# Designing an antibody Fv against Photobacterium thymidylate kinase

The target is thymidylate kinase from Photobacterium, possibly a single domain of it: MVLSECRQLMSQHSFVEARLVHDFLSAGWSIHFIDYEGNDVPLTDTYGIPCSFDSLKQAEDQVNQVGECPVRIDSLFRFAER

The starting Fv, numbered sequentially along each chain: VH: EVQLVESGGGLVQPGGSLRLSCAASGFTFSSYAMSWVRQAPGKGLEWVSVIDDSGSTYYADSVKGRFTISRHNSKNTLYLQMNSLRAEDTAVYYCAREVIQAPVWGQGTTVTVSS VL: DIVMTQSPSFLSASVGDRVTITCRASQGVSEGLAWYQQKPGKAPKLLIYAIDYLASGVPSRFSGSGSGTEFTLTISSLQPEDFATYYCQQHHSNNWPTFGQGTKLEIK

The structures and binding effects here are computed, so they are presumably sensible estimates, but none has been measured.

## The rim and the contacts around target F77

Round 1 combines heavy-chain Y32R with light-chain Y53R. The first tyrosine packs on target R72, while the second lies against target L56 and hydrogen-bonds to E60. The result is a large predicted loss, with no reliable pose. An arginine facing target R72 could be repelled, though the two changes cannot be separated here.

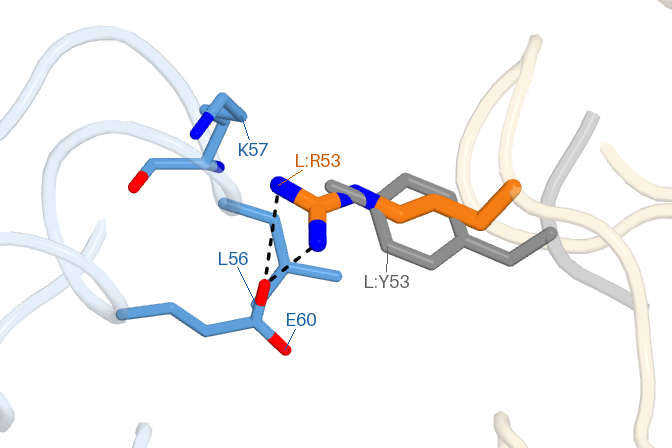
Light-chain Y53R is shown near target L56, K57 and E60, with the old side chain gray, the new one orange and the target blue. Only one of the repeated predictions is pictured each time, with dashes for its possible hydrogen bonds; some don't hold up in repeat predictions, and the text doesn't count them.

Round 2 makes heavy-chain Y58I and Y59S along with light-chain Y49M and N94S. Heavy-chain Y58 packs on target F77 and F79 and hydrogen-bonds to the F77 backbone, while Y59 grazes target R82. Light-chain Y49 rests on target I73, and N94 bonds to the backbone of target A80. This set is computed to be highly unfavorable, and the complex is too uncertain to interpret. Disturbing several separate contacts at once may be the cause.

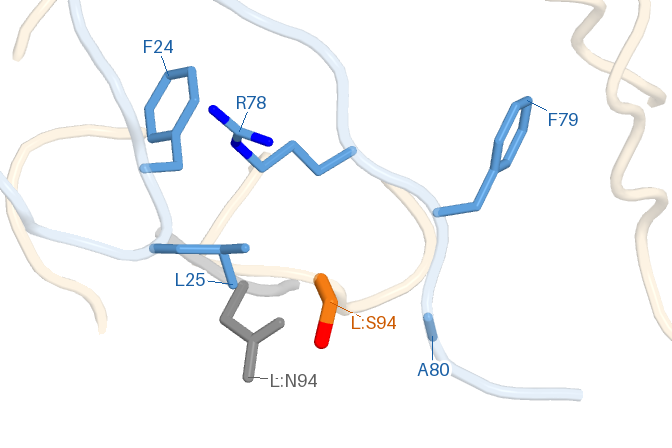
Light-chain N94S is shown with target F24, R78, F79 and A80.

Round 3 pairs light-chain E31G and Y53I. E31 hydrogen-bonds to target W29 and the L56 backbone and packs on S55, while Y53 contacts target L56 and E60. The variant is predicted to bind far more weakly and has no dependable pose. Neither new side chain can hydrogen-bond, so this edge probably loses its polar anchors.

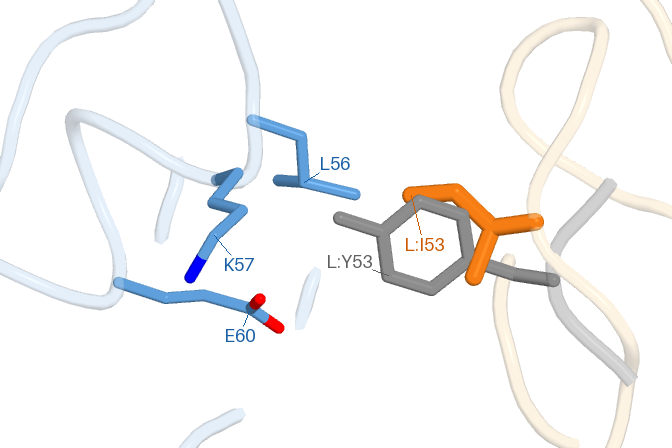
Light-chain Y53I is shown beside target L56, K57 and E60.

Round 4 tests heavy-chain A33D, replacing an alanine that packs on target F77. Predicted affinity is essentially unchanged, and the starting design remains the parent sequence. The aspartate only brushes target S75, while heavy-chain Y58 lets go of target F77 and picks up R82. The carboxylate seems tolerated but has no charged partner in this pose.

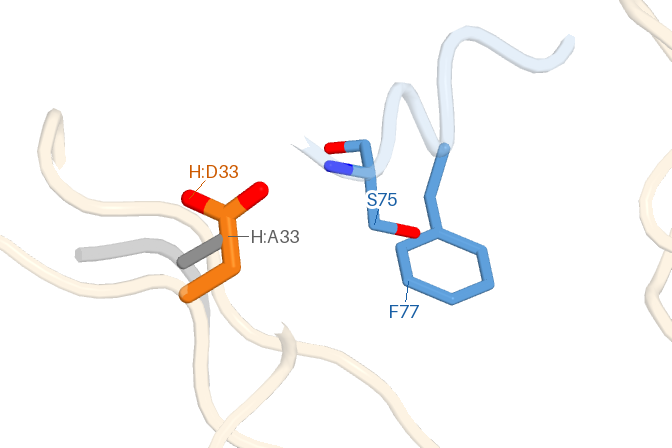
Heavy-chain A33D is shown near target S75 and F77.

Round 5 brings heavy-chain D52S, Y58L and I100L together with light-chain S93A. Heavy-chain D52 grazes target F77, Y58 covers F77 and F79, and I100 packs along target I73 to S75 with a backbone hydrogen bond to I73. Light-chain S93 touches target F24. There is a predicted gain, and all four changes enter the parent sequence.

The pose shifts. Heavy-chain S52, V50 and S56 close around target F79, L58 stays on both phenylalanines, and W47 reaches F77. Heavy-chain L100 keeps its backbone bond and now meets target L76, and light-chain A93 stays on F24. Better burial of the phenylalanines plausibly outweighs the contacts that heavy-chain D61 and K64 lose with target R82, but no single change can take the credit.

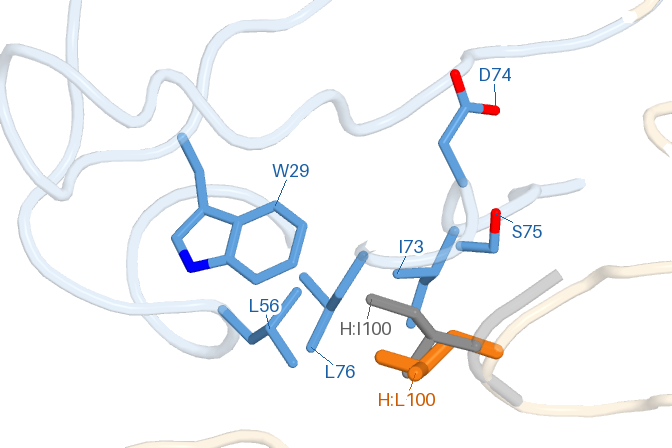
Heavy-chain I100L is shown with target I73 to L76, W29 and L56.

## CDR-H3 and the target strand from V71 to I73

In round 6 the changes are heavy-chain Y32K and E98Y and light-chain Y49W and A50M. The old residues pack on target R72, F77 and I73 and skim L56, respectively. They are expected to reduce affinity sharply, and no convincing pose emerges. Three larger side chains may crowd the interface, and the lysine again puts positive charge near target R72.

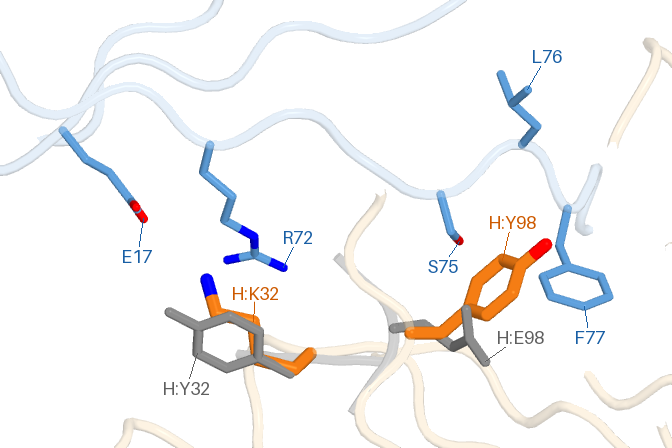
Heavy-chain E98Y and Y32K are laid onto the earlier design's pose, with target E17, R72 and S75 to F77.

Round 7 introduces heavy-chain A33G and L100V and light-chain Y49G and H91L. Heavy-chain A33 now has no lasting contact, and L100 holds target I73 and L76. Light-chain Y49 packs on target I73, and H91 on L76 and F77. The predicted effect is strongly negative, leaving the binding mode unresolved. Trimming side chains around target I73 and L76 may leave them poorly covered.

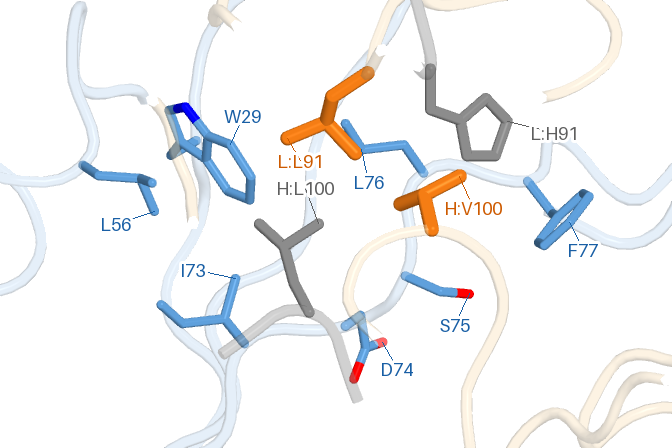
Heavy-chain L100V and light-chain H91L are overlaid on the earlier design's pose, with target I73 to F77.

Round 8 couples heavy-chain Q101D with light-chain G32T. The glutamine hydrogen-bonds to the backbone of target V71 and I73, and the glycine lies just within reach of L76. The pair is computed to be unfavorable. The aspartate keeps the I73 bond but loses V71, perhaps because a carboxylate cannot donate a hydrogen bond as an amide can. The threonine packs on target H22 and W29, and in the shifted pose heavy-chain L100 and light-chain H91 both leave target L76.

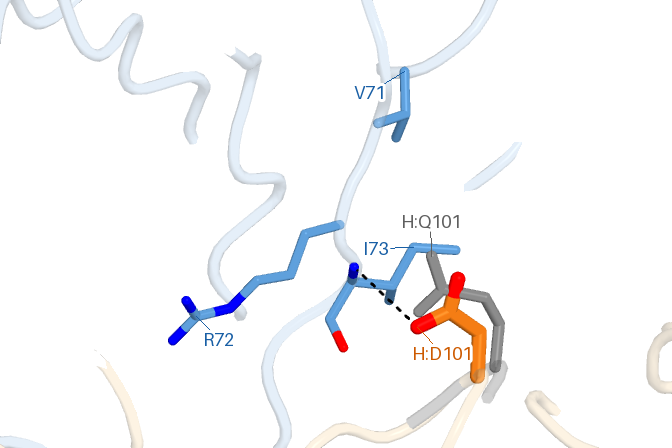
Heavy-chain Q101D is shown against target V71, R72 and I73.

Round 9 takes heavy-chain Y32K and L100V together, replacing the tyrosine on target R72 and the leucine on I73 and L76. A large loss is predicted, without a trustworthy pose. Both changes have appeared in earlier losses, but neither alone. Charge repulsion and the shorter reach of valine are each plausible causes.

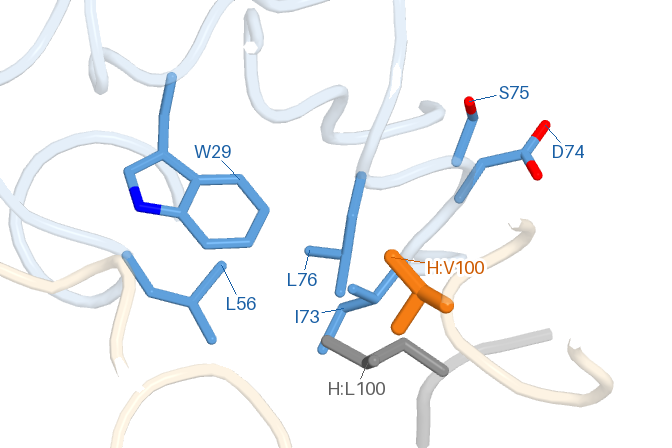
Heavy-chain L100V is shown with target I73 to L76, W29 and L56.

Round 10 makes only heavy-chain Q101N, shortening the amide that bonds to the backbone of target V71 and I73. This variant is predicted to bind more tightly and becomes the parent sequence. Asparagine keeps those bonds and the packing on I73. Heavy-chain V99 now meets target R72, and light-chain Y53 engages target E60, though light-chain E31 packs less on W29. The shorter side chain probably lets the loop sit closer to the strand.

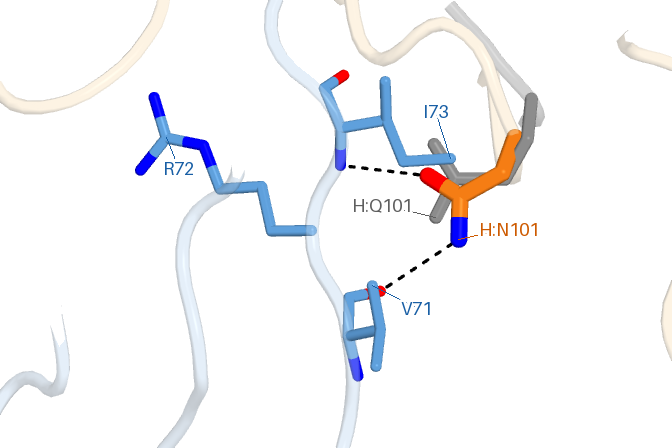
Heavy-chain Q101N is shown alongside target V71, R72 and I73.

Round 11 combines heavy-chain N101Q with light-chain H91D, A93S and N95S. Heavy-chain N101 holds the target strand. Light-chain H91 packs on target L76 and F77 and bonds to the L76 backbone, A93 touches target F24, and N95 has no regular partner. The combination is expected to reduce affinity greatly. The glutamine still binds the strand, and light-chain D91 and S93 add hydrogen bonds to the target backbone, while S95 brushes F77. However, heavy-chain E98 leaves target F77 and light-chain Y49 leaves I73. Burying an aspartate beside nonpolar residues may add to the cost of undoing round 10.

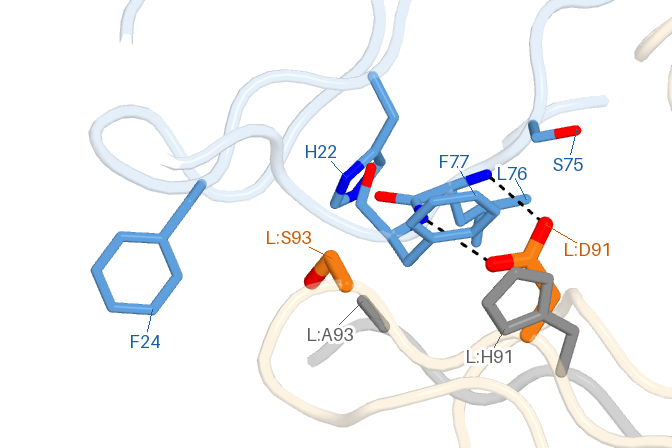
Light-chain H91D and A93S are shown with target H22, F24 and S75 to F77.

Round 12 tries heavy-chain L100F, at the leucine that packs on target I73 and L76. The predicted effect is negative. Phenylalanine keeps the backbone bond and packing at I73, but touches target L56 in place of L76. The ring seems to fit this space less well than leucine does.

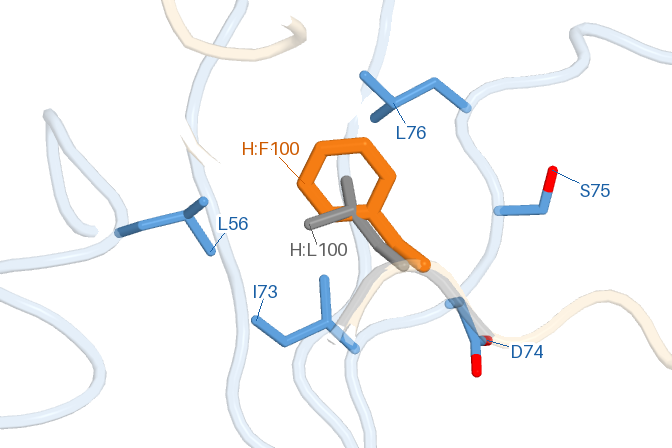
Heavy-chain L100F is shown with target L56 and I73 to L76.

## CDR-L2 at the target helix and CDR-H2 at F79

Round 13 makes light-chain Y53R alone. The tyrosine now packs on target K57 and E60 and hydrogen-bonds to E60. Predicted binding is about the same, so the parent sequence stands. Arginine forms salt bridges with target E60 and D61 and bonds to the K57 backbone. At the rim, these may do little more than repay the cost of displacing water. This tolerance casts suspicion on heavy-chain Y32R in round 1, although the parent sequence differed then.

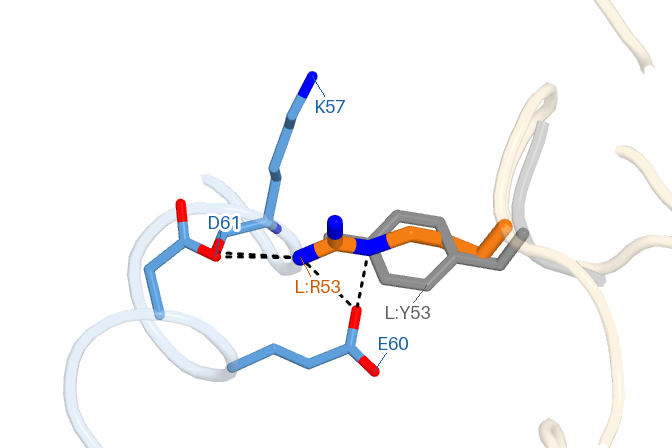
Light-chain Y53R is shown with target K57, E60 and D61.

Round 14 joins heavy-chain S52T, D53N and L58F to light-chain Y53L. Heavy-chain S52 packs on target F79, D53 has no steady contact, and L58 spans target F77 and F79. Light-chain Y53 lies on target K57 and E60. Binding is predicted to be much weaker. Heavy-chain T52 and N53 find no steady partner, F58 touches only F79, and light-chain L53 barely reaches E60. Heavy-chain V50 and S56 also lose target F79, suggesting that the added bulk disrupts its pocket.

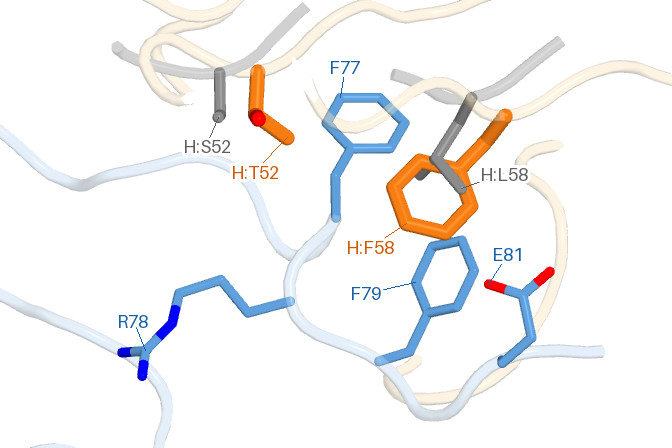
Heavy-chain L58F and S52T are shown with target F77, R78, F79 and E81.

Round 15 comprises heavy-chain S31R, S52G and T57G with light-chain P97E. Heavy-chain S31 bonds through its backbone to target R72, S52 packs on F79 and T57 grazes it, and light-chain P97 packs on target F77. The set is computed to be very unfavorable. The arginine keeps the backbone bond, but both glycines and the glutamate make little or no contact. The pose shifts, taking heavy-chain W47 and E98 off target F77 and V50 off F79. Exposing these rings is the likely cost.

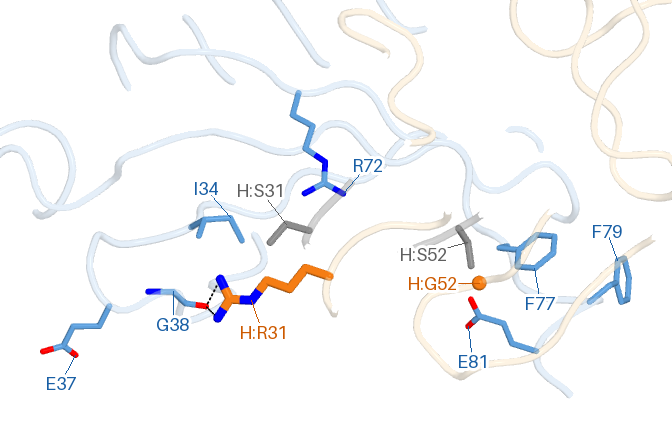
Heavy-chain S31R and S52G are shown with target R72, F77, F79 and E81.

Round 16 pairs heavy-chain A33D with light-chain Y53M. The alanine has no steady contact, and the tyrosine touches target K57 and E60. The pair is expected to enhance affinity, and both changes join the parent sequence. Heavy-chain D33 packs on target F79 and forms a salt bridge with R82, as heavy-chain D53 now does too. The methionine only grazes target E60, which hydrogen-bonds to light-chain Y49 instead. A33D made no difference in round 4, so the pose adopted since may be what brings R82 within reach, though the methionine could also contribute.

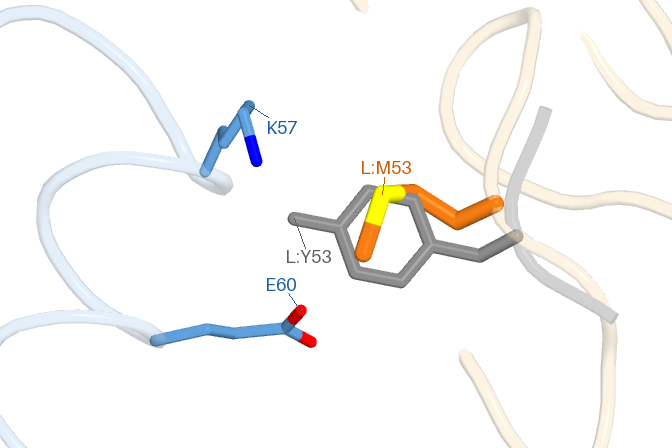
Light-chain Y53M is shown near target K57 and E60.

## The light-chain loops around target L76

Round 17 makes light-chain I51V and H92I, where neither old residue has a steady target contact. The predicted effect is about neutral, and neither is kept. The valine stays clear of the target and the isoleucine skims L76, while light-chain H91 loses its bond to the L76 backbone. Both positions appear peripheral.

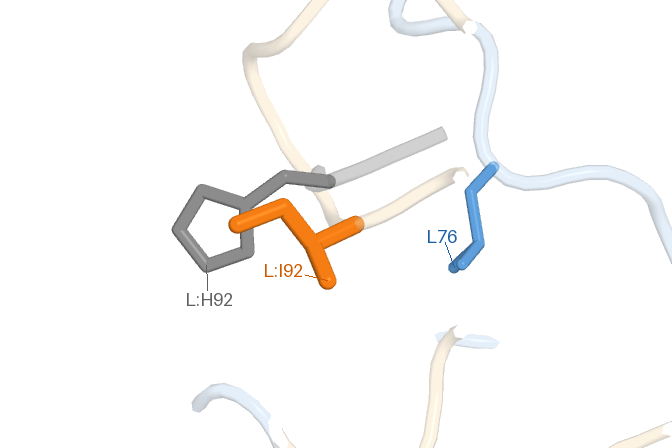
Light-chain H92I is shown beside target L76.

Round 18 combines heavy-chain T57Y with light-chain E31V. The threonine grazes target F79, and the glutamate hydrogen-bonds to target W29 and the L56 backbone while packing on S55 and L56. The outcome is a predicted loss. The tyrosine also only grazes F79. Valine packs on target W29, L56 and L76 but cannot replace the hydrogen bonds, which probably matters here, as it may have with glycine in round 3.

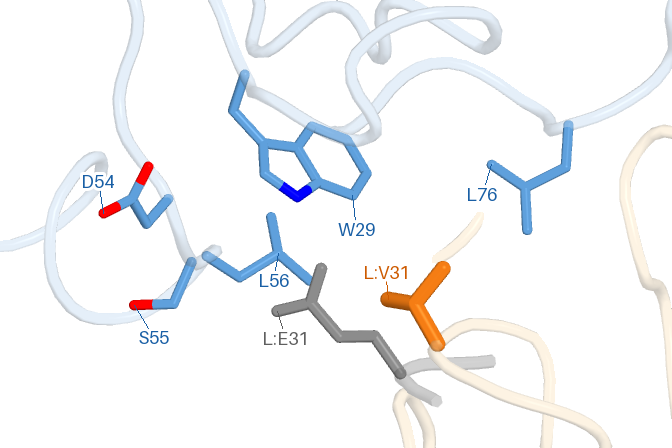
Light-chain E31V is shown with target W29, D54 to L56 and L76.

## What the target wants

The best design comes from round 16. It carries heavy-chain A33D, D52S, Y58L, I100L and Q101N with light-chain Y53M and S93A. It has a confidently modelled interface and is predicted to bind far more tightly than the start.

Its sequence is: VH: EVQLVESGGGLVQPGGSLRLSCAASGFTFSSYDMSWVRQAPGKGLEWVSVISDSGSTLYADSVKGRFTISRHNSKNTLYLQMNSLRAEDTAVYYCAREVLNAPVWGQGTTVTVSS VL: DIVMTQSPSFLSASVGDRVTITCRASQGVSEGLAWYQQKPGKAPKLLIYAIDMLASGVPSRFSGSGSGTEFTLTISSLQPEDFATYYCQQHHANNWPTFGQGTKLEIK

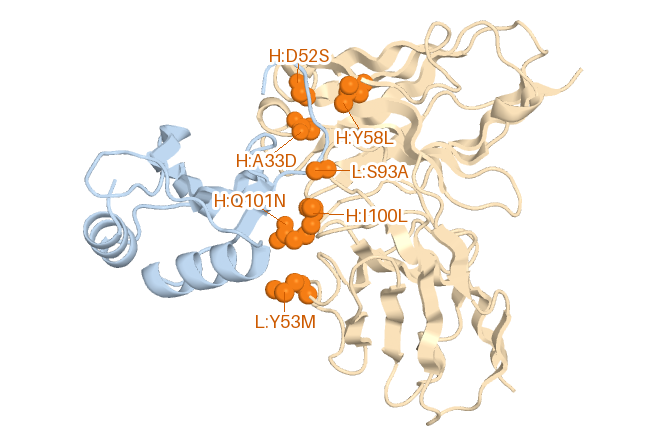
The whole final complex is shown with the target pale blue, the binder pale orange and the side chains that differ from the start as orange spheres.

The predictions favor close, largely nonpolar packing around target F77 and F79. This comes from heavy-chain W47, V50 and L58, small serines at heavy-chain 52 and 56, and light-chain H91, W96 and P97. Along the target strand, they favor leucine at heavy-chain 100, spanning I73 and L76, and a short amide at 101 that bonds to the V71 and I73 backbone.

At the edges, the favored design offers heavy-chain D33 and D53 to target R82 and heavy-chain Y32 to R72. Light-chain E31 hydrogen-bonds to target W29 and L56, and light-chain Y49 links target I73 and E60. Light-chain 53 appears more tolerant, and extra salt bridges there bring no predicted gain.

The predictions argue against phenylalanine at heavy-chain 100 and, less strictly because the evidence comes from combined changes, valine there, aspartate at 101 or a positive charge at heavy-chain 32. With the same caution, they disfavor reshaping the pocket for target F79, placing acids at light-chain 91 or 97, and removing the hydrogen bonds of light-chain E31.